The starting design is a 67-residue helical minibinder that lays its first helix across the target, an RGS domain-containing protein from Bilateria.

Starting design: GPLTKDLREVMFKDALKRLVLRLKSEGVSAADIRAAIVASFAAHVVEQGEDPSPDLVEYVKRAKRNA

Target: SGRAGADEVLAWGRSFERLVRSPTGRAHFRHFLRGEFSEDNLLFWLACEELRAGTDDTSLPERMRTIYEEYISILSPREVSLDSRAREAINEGMEEPGVGTFDEAQQQIYMLMQRDSYPRFLASEHYRSLLQGAPDKSTAAVSQDSRPVNPRRR

Computed backbone of the complex, before any changes:
């Protein structure tokens, strides 16, 4: 994967939208979410974006069923957490397929990530290493061991 | 003000799911996790001064048998 520039990494810290709209940003955020067992929230959000971006009405019901079975069905290991109202709206929309069927659920998951997961990502060693220009992958764990032997005060 | 009802429900469900998955990754059996959650809820009902429903009592018994 390409490295994000310092300006782009800083922008991720100022805007959740900039983070999730960046392919590189999503890759880093997805990795962080995997360690918190919440990767499926981002994957669901992205699947809904892809559904909306499509223009082929013929395949729309099939693409909707795919999202439903993977992220909405209570039998799915990747089920995302939705309130009763959002779930009911989806079930109703599955009977009359429309590209907006998942919009309310998508917004709830976006807000969940923005309020919960995103602040923890910004506080994480992963994000701090990106700000310092360190290589990606596991290097965040190694770089934390660089404390000085005699810490300075001031 | 407090979070909207909808967001609080979503945050609660997500947090519980993440906790369960983390415990499983650390080797706690699904049966043990289920039994502990059900028993804790039943104990909370009793602490609120309520009698647990027969359905809840039966659910706790099933969960403990399968643990």
């Amino acid at each position: 994967s390409g490295r994000a520039g310092a300006d782009e990494v800083l922008a991720w810290g100022r805007s959740f939208e900039r983070l999730v709209r960046s392919p590189t940003g999503r890759a880093h955020f997805r990795h962080f979410l995997r360690g918190e067992f919440s990767e499926d929230n981002l994957l669901f959000w992205l699947a809904c974006e892809e559904l909306r971006a499509g223009t082929d009405d013929t395949s729309l019901p099939e693409r909707m069923r795919t999202i439903y079975e993977e992220y909405i069905s209570i039998l799915s290991p990747r089920e995302v957490s939705l309130d009763s109202r959002a779930r009911e709206a989806i079930n109703e929309g599955m009977e009359e397929p429309g590209v907006g069927t998942f919009d309310e659920a998508q917004q709830q998951i976006y807000m969940l990530m923005q309020r919960d997961s995103y602040p923890r990502f910004l506080a994480s060693e992963h994000y701090r290493s990106l700000l310092q220009g360190a290589p990606d992958k596991s290097t965040a764990a190694v770089s934390q061991d660089s404390r000085p032997v005699n810490p300075r005060r001031r | 003000g407090p979070l909207t009802k909808d967001l609080r429900e979503v945050m609660f469900k997500d947090a519980l799911k993440r906790l369960v998955l983390r415990l499983k990754s650390e080797g706690v059996s699904a049966a043990d996790i289920r039994a502990a959650i059900v028993a804790s809820f039943a104990a909370h009902v009793v602490e609120q001064g309520e009698d647990p429903s027969p359905d809840l009592v039966e659910y706790v018994k099933r969960a403990k048998r399968n643990a």

Binder L7, V10 and M11 gather around target L112, while binder L21, R22 and S25 rest against target F37. Between these patches, binder K13, D14, K17 and R18 make polar contacts with a largely acidic surface. All structures and binding outcomes here are computed predictions, not measurements. Mutations always refer to the binder.

## Design 1: E9P

Problem: What happens when E9P puts a proline into helix 1?

Solution: The calculation shows no real preference. Glutamate leans on target D83, whereas proline has no lasting partner, and binder L3 and V10 pick up target E104 and S81. The glutamate appears dispensable, but the starting design remains the running best.

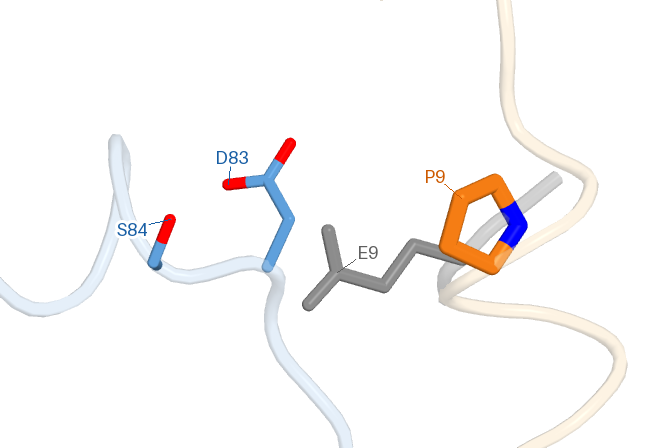
E9P near target D83 and S84, with the old side chain gray, the new one orange and target residues blue. Dashes in these pictures mark polar contacts in a single prediction; the text goes by what most predictions agree on, which may be fewer bonds.

## Design 2: M11F and D14N

Problem: How do M11F and D14N, adding a ring and removing a charge in helix 1, fare together?

Solution: The pair comes out level and is not kept. Phenylalanine extends methionine's contact with target L112 to R115 and D116. Asparagine preserves the hydrogen bonds to target N41 and S81 without placing a negative charge beside D116. Either mutation could be masking the other's effect.

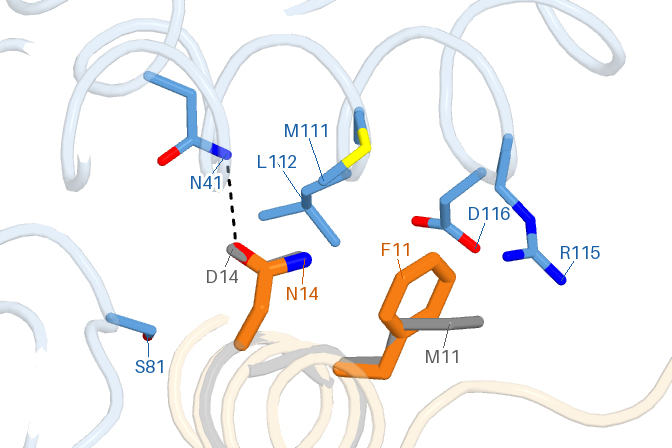
M11F and D14N with target N41, S81, L112, R115 and D116.

## Design 3: R18Y

Problem: What follows when R18Y exchanges a positive charge in helix 1 for an aromatic ring?

Solution: The calculation strongly disfavors it. Arginine lies against target S38 and forms a salt bridge with D116; tyrosine gives up both and settles against E36 and F37. The rigid ring may fit this polar site poorly.

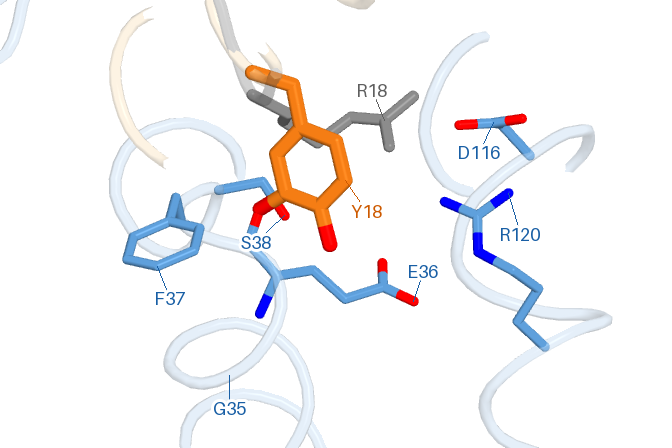
R18Y with target E36, F37, S38 and D116.

## Design 4: I37L

Problem: What is the effect of I37L, which moves a side-chain branch in helix 2?

Solution: The prediction is essentially unchanged, and the running best stands. Neither isoleucine nor leucine makes sustained contact with the target.

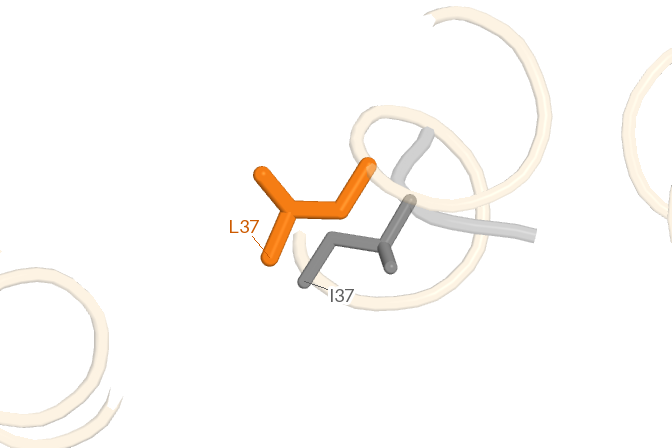
I37L, with no target residue near enough to draw.

## Design 5: D14L

Problem: How does D14L, replacing an acid with a hydrophobic side chain midway along helix 1, compare?

Solution: It is strongly favored and becomes the running best. Aspartate hydrogen-bonds to target N41 but sits close to the negative D116. Leucine keeps only the packing against target L112, and binder R18 loses its salt bridge to D116 in this model. Relief of charge repulsion plausibly outweighs the lost polar contacts.

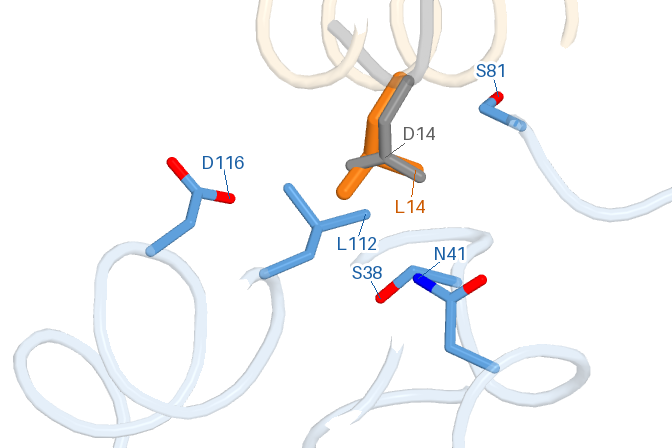
D14L with target N41, S81, L112 and D116.

## Design 6: S25T

Problem: What does the extra methyl group of S25T do late in helix 1?

Solution: The design is disfavored. Serine sits against target F37, while threonine only grazes it, and the salt bridge from binder K17 to target D40 disappears. The branched side chain may shift how the helix lies.

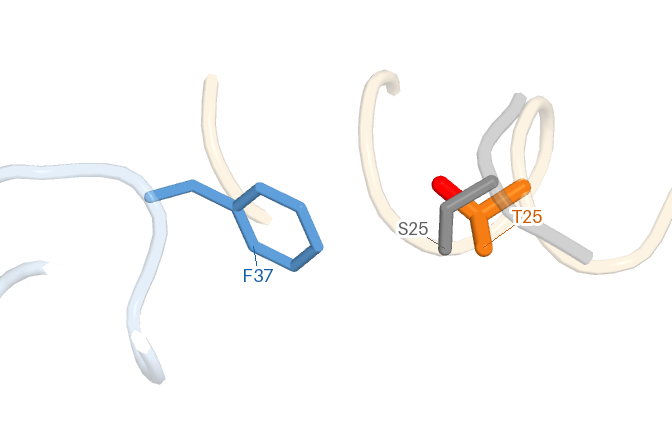
S25T beside target F37.

## Design 7: R62K

Problem: R62K swaps one positive side chain for another in helix 3. What results?

Solution: The swap is heavily disfavored. Lysine retains the salt bridge to target E79 but not arginine's packing against I74, and binder R18 and S25 lose touch with target S38 and F37. Charge alone seems insufficient; arginine's reach and flat end probably matter too.

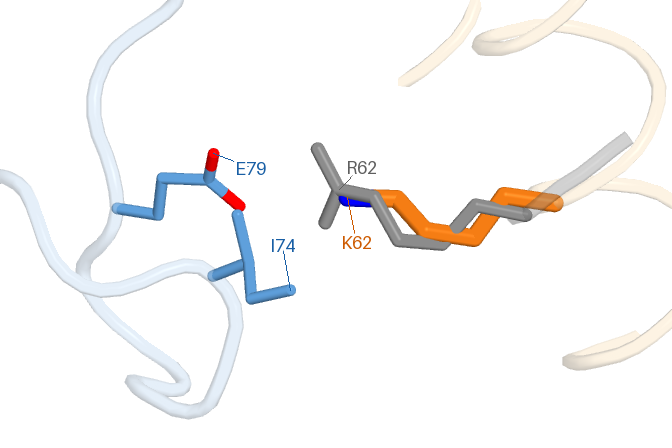
R62K with target I74 and E79.

## Design 8: M11L

Problem: How does the calculation treat M11L, a hydrophobic exchange in helix 1?

Solution: It treats the two alike, so methionine stays. Both side chains lie against target L112 and D116, suggesting some freedom in shape here.

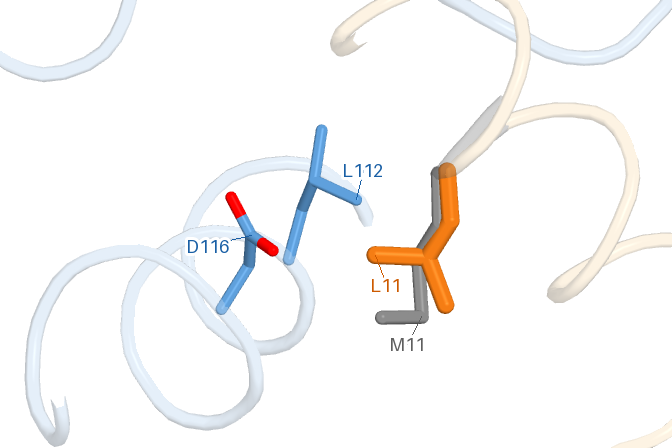
M11L with target L112 and D116.

## Design 9: L14R

Problem: What happens when L14R brings a positive charge to the middle of helix 1?

Solution: It is strongly disfavored. Leucine rests on target L112, but with arginine the binder cannot be placed reliably, so there are no new contacts to interpret. A long, charged side chain may be hard to accommodate even near an acid.

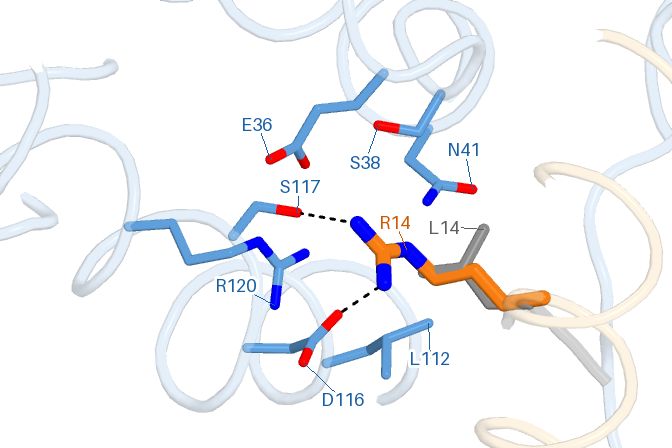
L14R with target S38, N41, L112, D116 and R120.

## Design 10: L14F and L21P

Problem: L14F and L21P put a ring and a proline into helix 1. How does the pair do?

Solution: The calculation disfavors it. Phenylalanine reaches target S38 and D116 as well as L112, and proline still meets F37, but binder M11 slips off target L112. Proline may strain the helix, or the ring may crowd its neighbors; this design cannot separate the two.

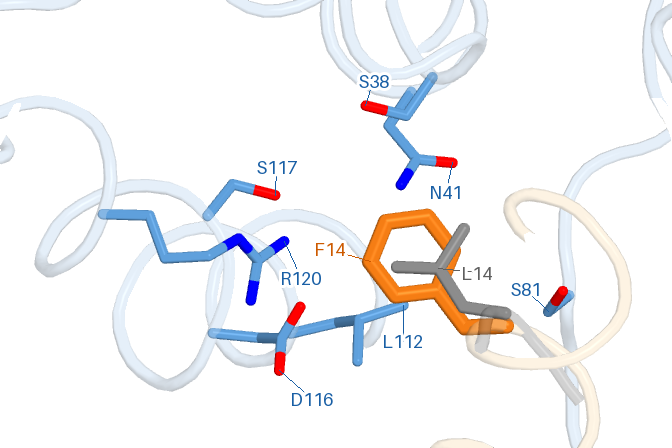
L14F with target S38, N41, L112 and D116.

## Design 11: L7Q and L14N

Problem: L7Q and L14N turn two leucines of helix 1 into amides. How does the pair do?

Solution: The calculation favors it, and both mutations carry forward in the new running best. Glutamine, like the leucine before it, only brushes target M111 and R115. N14 keeps the packing on target L112 while hydrogen-bonding to N41 and, through backbone, to S81. Recovering aspartate's bonds without its charge is a plausible benefit, though neither mutation can be credited alone.

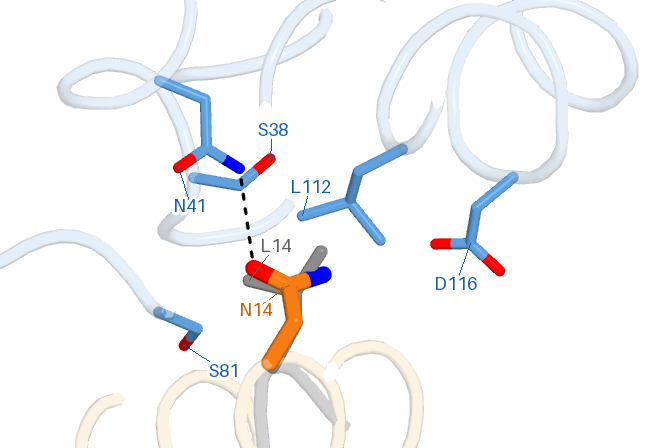
L14N with target N41, S81, L112 and D116.

## Design 12: D55I

Problem: What comes of D55I, which makes an acidic position in helix 3 hydrophobic?

Solution: The design is disfavored by a wide margin. Aspartate touches target S84, whereas isoleucine finds no stable partner. Binder V10, M11 and R62 also lose their respective contacts with target S81, L112 and I74, suggesting that D55 helps set the binder's overall seating.

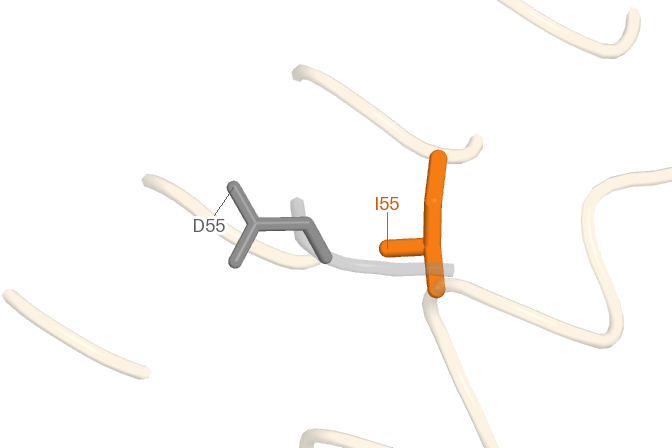
D55I, with the old binder laid onto the new pose and no target residue near enough to draw.

## Design 13: K13D

Problem: How does K13D, a charge reversal in helix 1, affect the prediction?

Solution: It is strongly disfavored. Lysine donates a hydrogen bond to the backbone of target L82; the short aspartate bonds to S81 instead. Salt bridges from binder K17 to target D40 and from binder R62 to target E79 also vanish. An acid apparently cannot take over lysine's anchoring role.

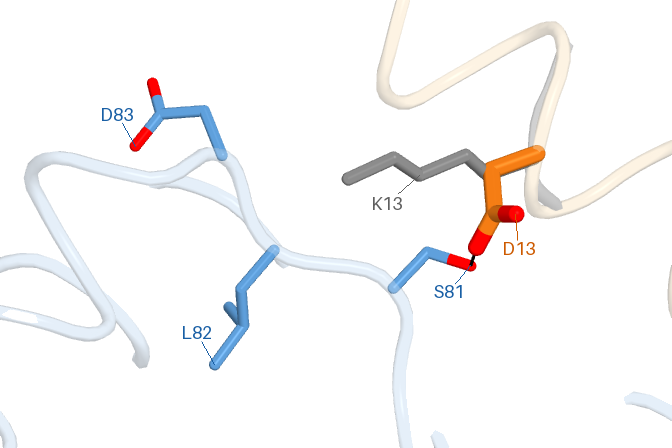
K13D with target S81, L82 and D83.

## Design 14: K13E

Problem: What about K13E, which offers a longer acid at the same position?

Solution: This too is heavily disfavored, and no dependable bound arrangement emerges. Glutamate has more reach than aspartate but cannot donate lysine's hydrogen bond to target L82, which may explain the result.

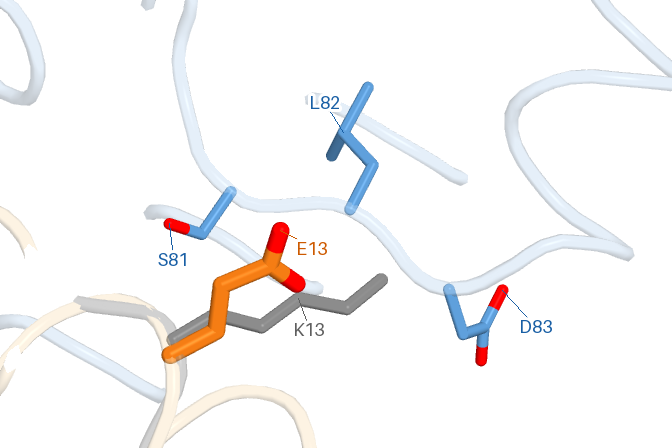
K13E with target S81, L82 and D83.

## Design 15: N14S and R62E

Problem: N14S shortens a side chain in helix 1 while R62E reverses a charge in helix 3. What is the combined effect?

Solution: The combination is disfavored. Serine keeps the contacts with target S81 and L112 but loses the hydrogen bond to N41. Glutamate gives up arginine's hold on target I74 and E79, and E79 would be expected to repel it. Either loss could contribute.

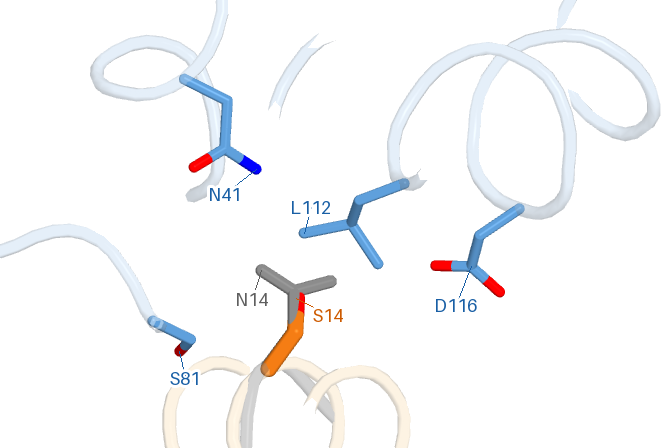
N14S with target N41, S81, L112 and D116.

## Design 16: K13R and N14D

Problem: How do the neighboring helix 1 mutations K13R and N14D fare?

Solution: The calculation disfavors them sharply. Arginine stays positive but merely skims target S81 and L82, without lysine's backbone hydrogen bond. Aspartate keeps asparagine's contacts while returning a negative charge to the vicinity of target D116. Both are plausible costs, in unknown proportion.

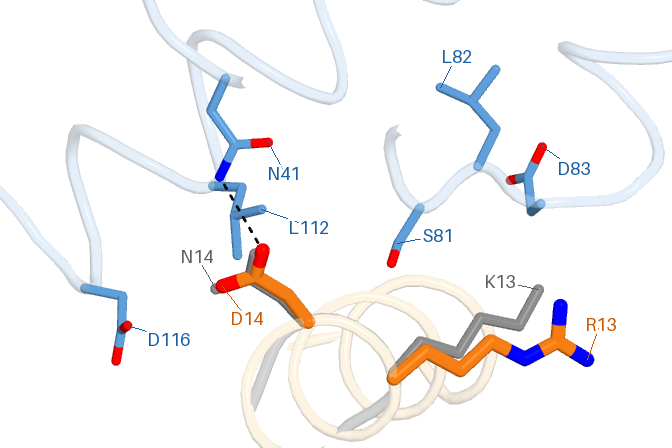
K13R and N14D with target N41, S81, L82 and D116.

## Design 17: K13H

Problem: What does K13H, trading a flexible amine for a compact ring, do in helix 1?

Solution: It is strongly disfavored. Histidine loses the bond to target L82 and hardly reaches S81, while binder R62 lets go of target I74 and E79. Taken together, the replacements at position 13 suggest that both lysine's length and its small donor tip matter.

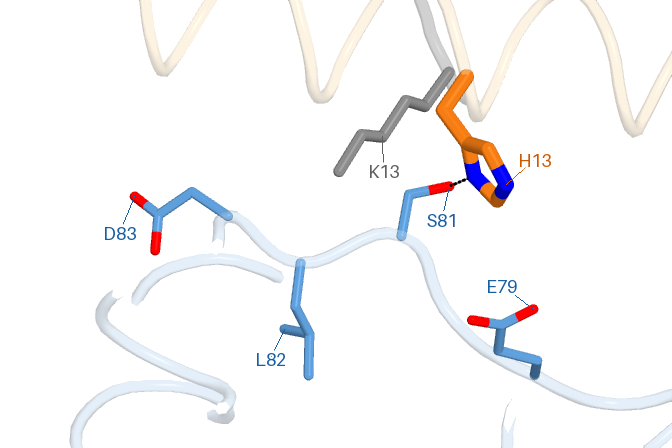
K13H with target E79, S81, L82 and D83.

## Design 18: Q7E and K64L

Problem: Q7E adds an acid to helix 1, and K64L removes a charge from helix 3. What follows?

Solution: The pair is neither favored nor disfavored, and is not kept. Glutamate turns a glancing contact with target R115 into a salt bridge, while position 64 stays out of the interface. The bridge brings no evident gain, perhaps because water competes for exposed charges.

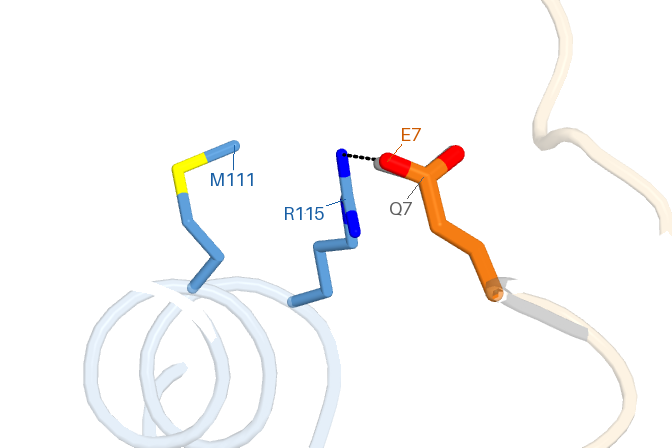
Q7E with target M111 and R115.

## Design 19: R18M

Problem: What happens when R18M places a flexible, uncharged side chain in helix 1?

Solution: The result is about even, so arginine stays. Methionine loses the salt bridges to target E36 and D116 but still lies against E36 and S38, and it avoids a like charge near R120. Because the disfavored tyrosine loses S38, fit may matter more than charge here, although tyrosine is tested in an earlier background.

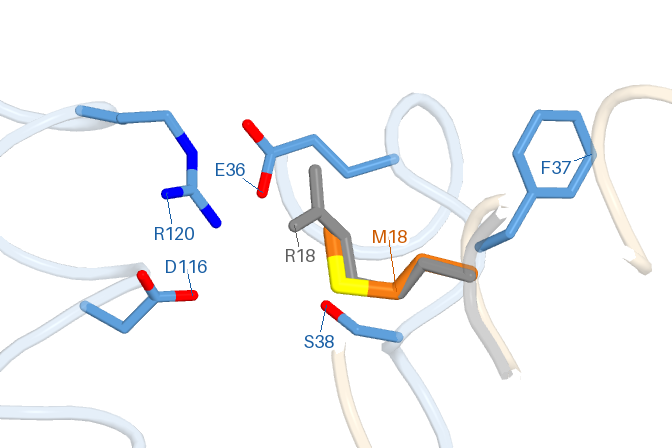
R18M with target E36, S38, D116 and R120.

## The overall best

Design 11 is the overall best: GPLTKDQREVMFKNALKRLVLRLKSEGVSAADIRAAIVASFAAHVVEQGEDPSPDLVEYVKRAKRNA

It differs from the start by L7Q and D14N, is strongly favored over it by the calculation, and has a confidently predicted interface.

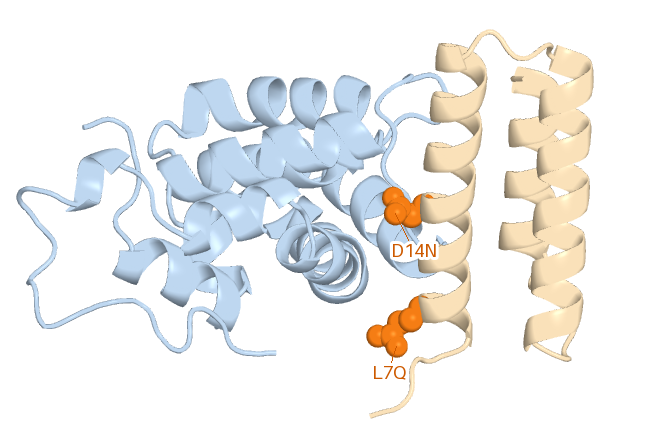
The final complex, with the target pale blue, the binder pale orange and the side chains changed by L7Q and D14N as orange spheres.

## What this target wants

The predictions favor a binder whose first helix carries most of the interface. Binder V10 covers target S81 to D83, methionine or leucine at position 11 meets target L112, and binder L21, R22 and a small S25 surround target F37.

In the polar center, they favor lysine at position 13 to reach the backbone of target L82, and an uncharged, medium-sized residue at 14. Leucine serves there, and asparagine, bonding to target N41, does best when accompanied by binder Q7. Binder K17 pairs with target D40, though it is never varied, and position 18 accepts a long, flexible arginine or methionine against target S38. From helix 3, the preferred supports are binder D55 against target S84 and binder R62 against target I74 and E79.

The calculations argue against aspartate or arginine at binder position 14, acids or histidine at 13, tyrosine at 18 and isoleucine at 55. Even the conservative S25T and R62K are predicted to weaken binding, so shape deserves as much care as charge.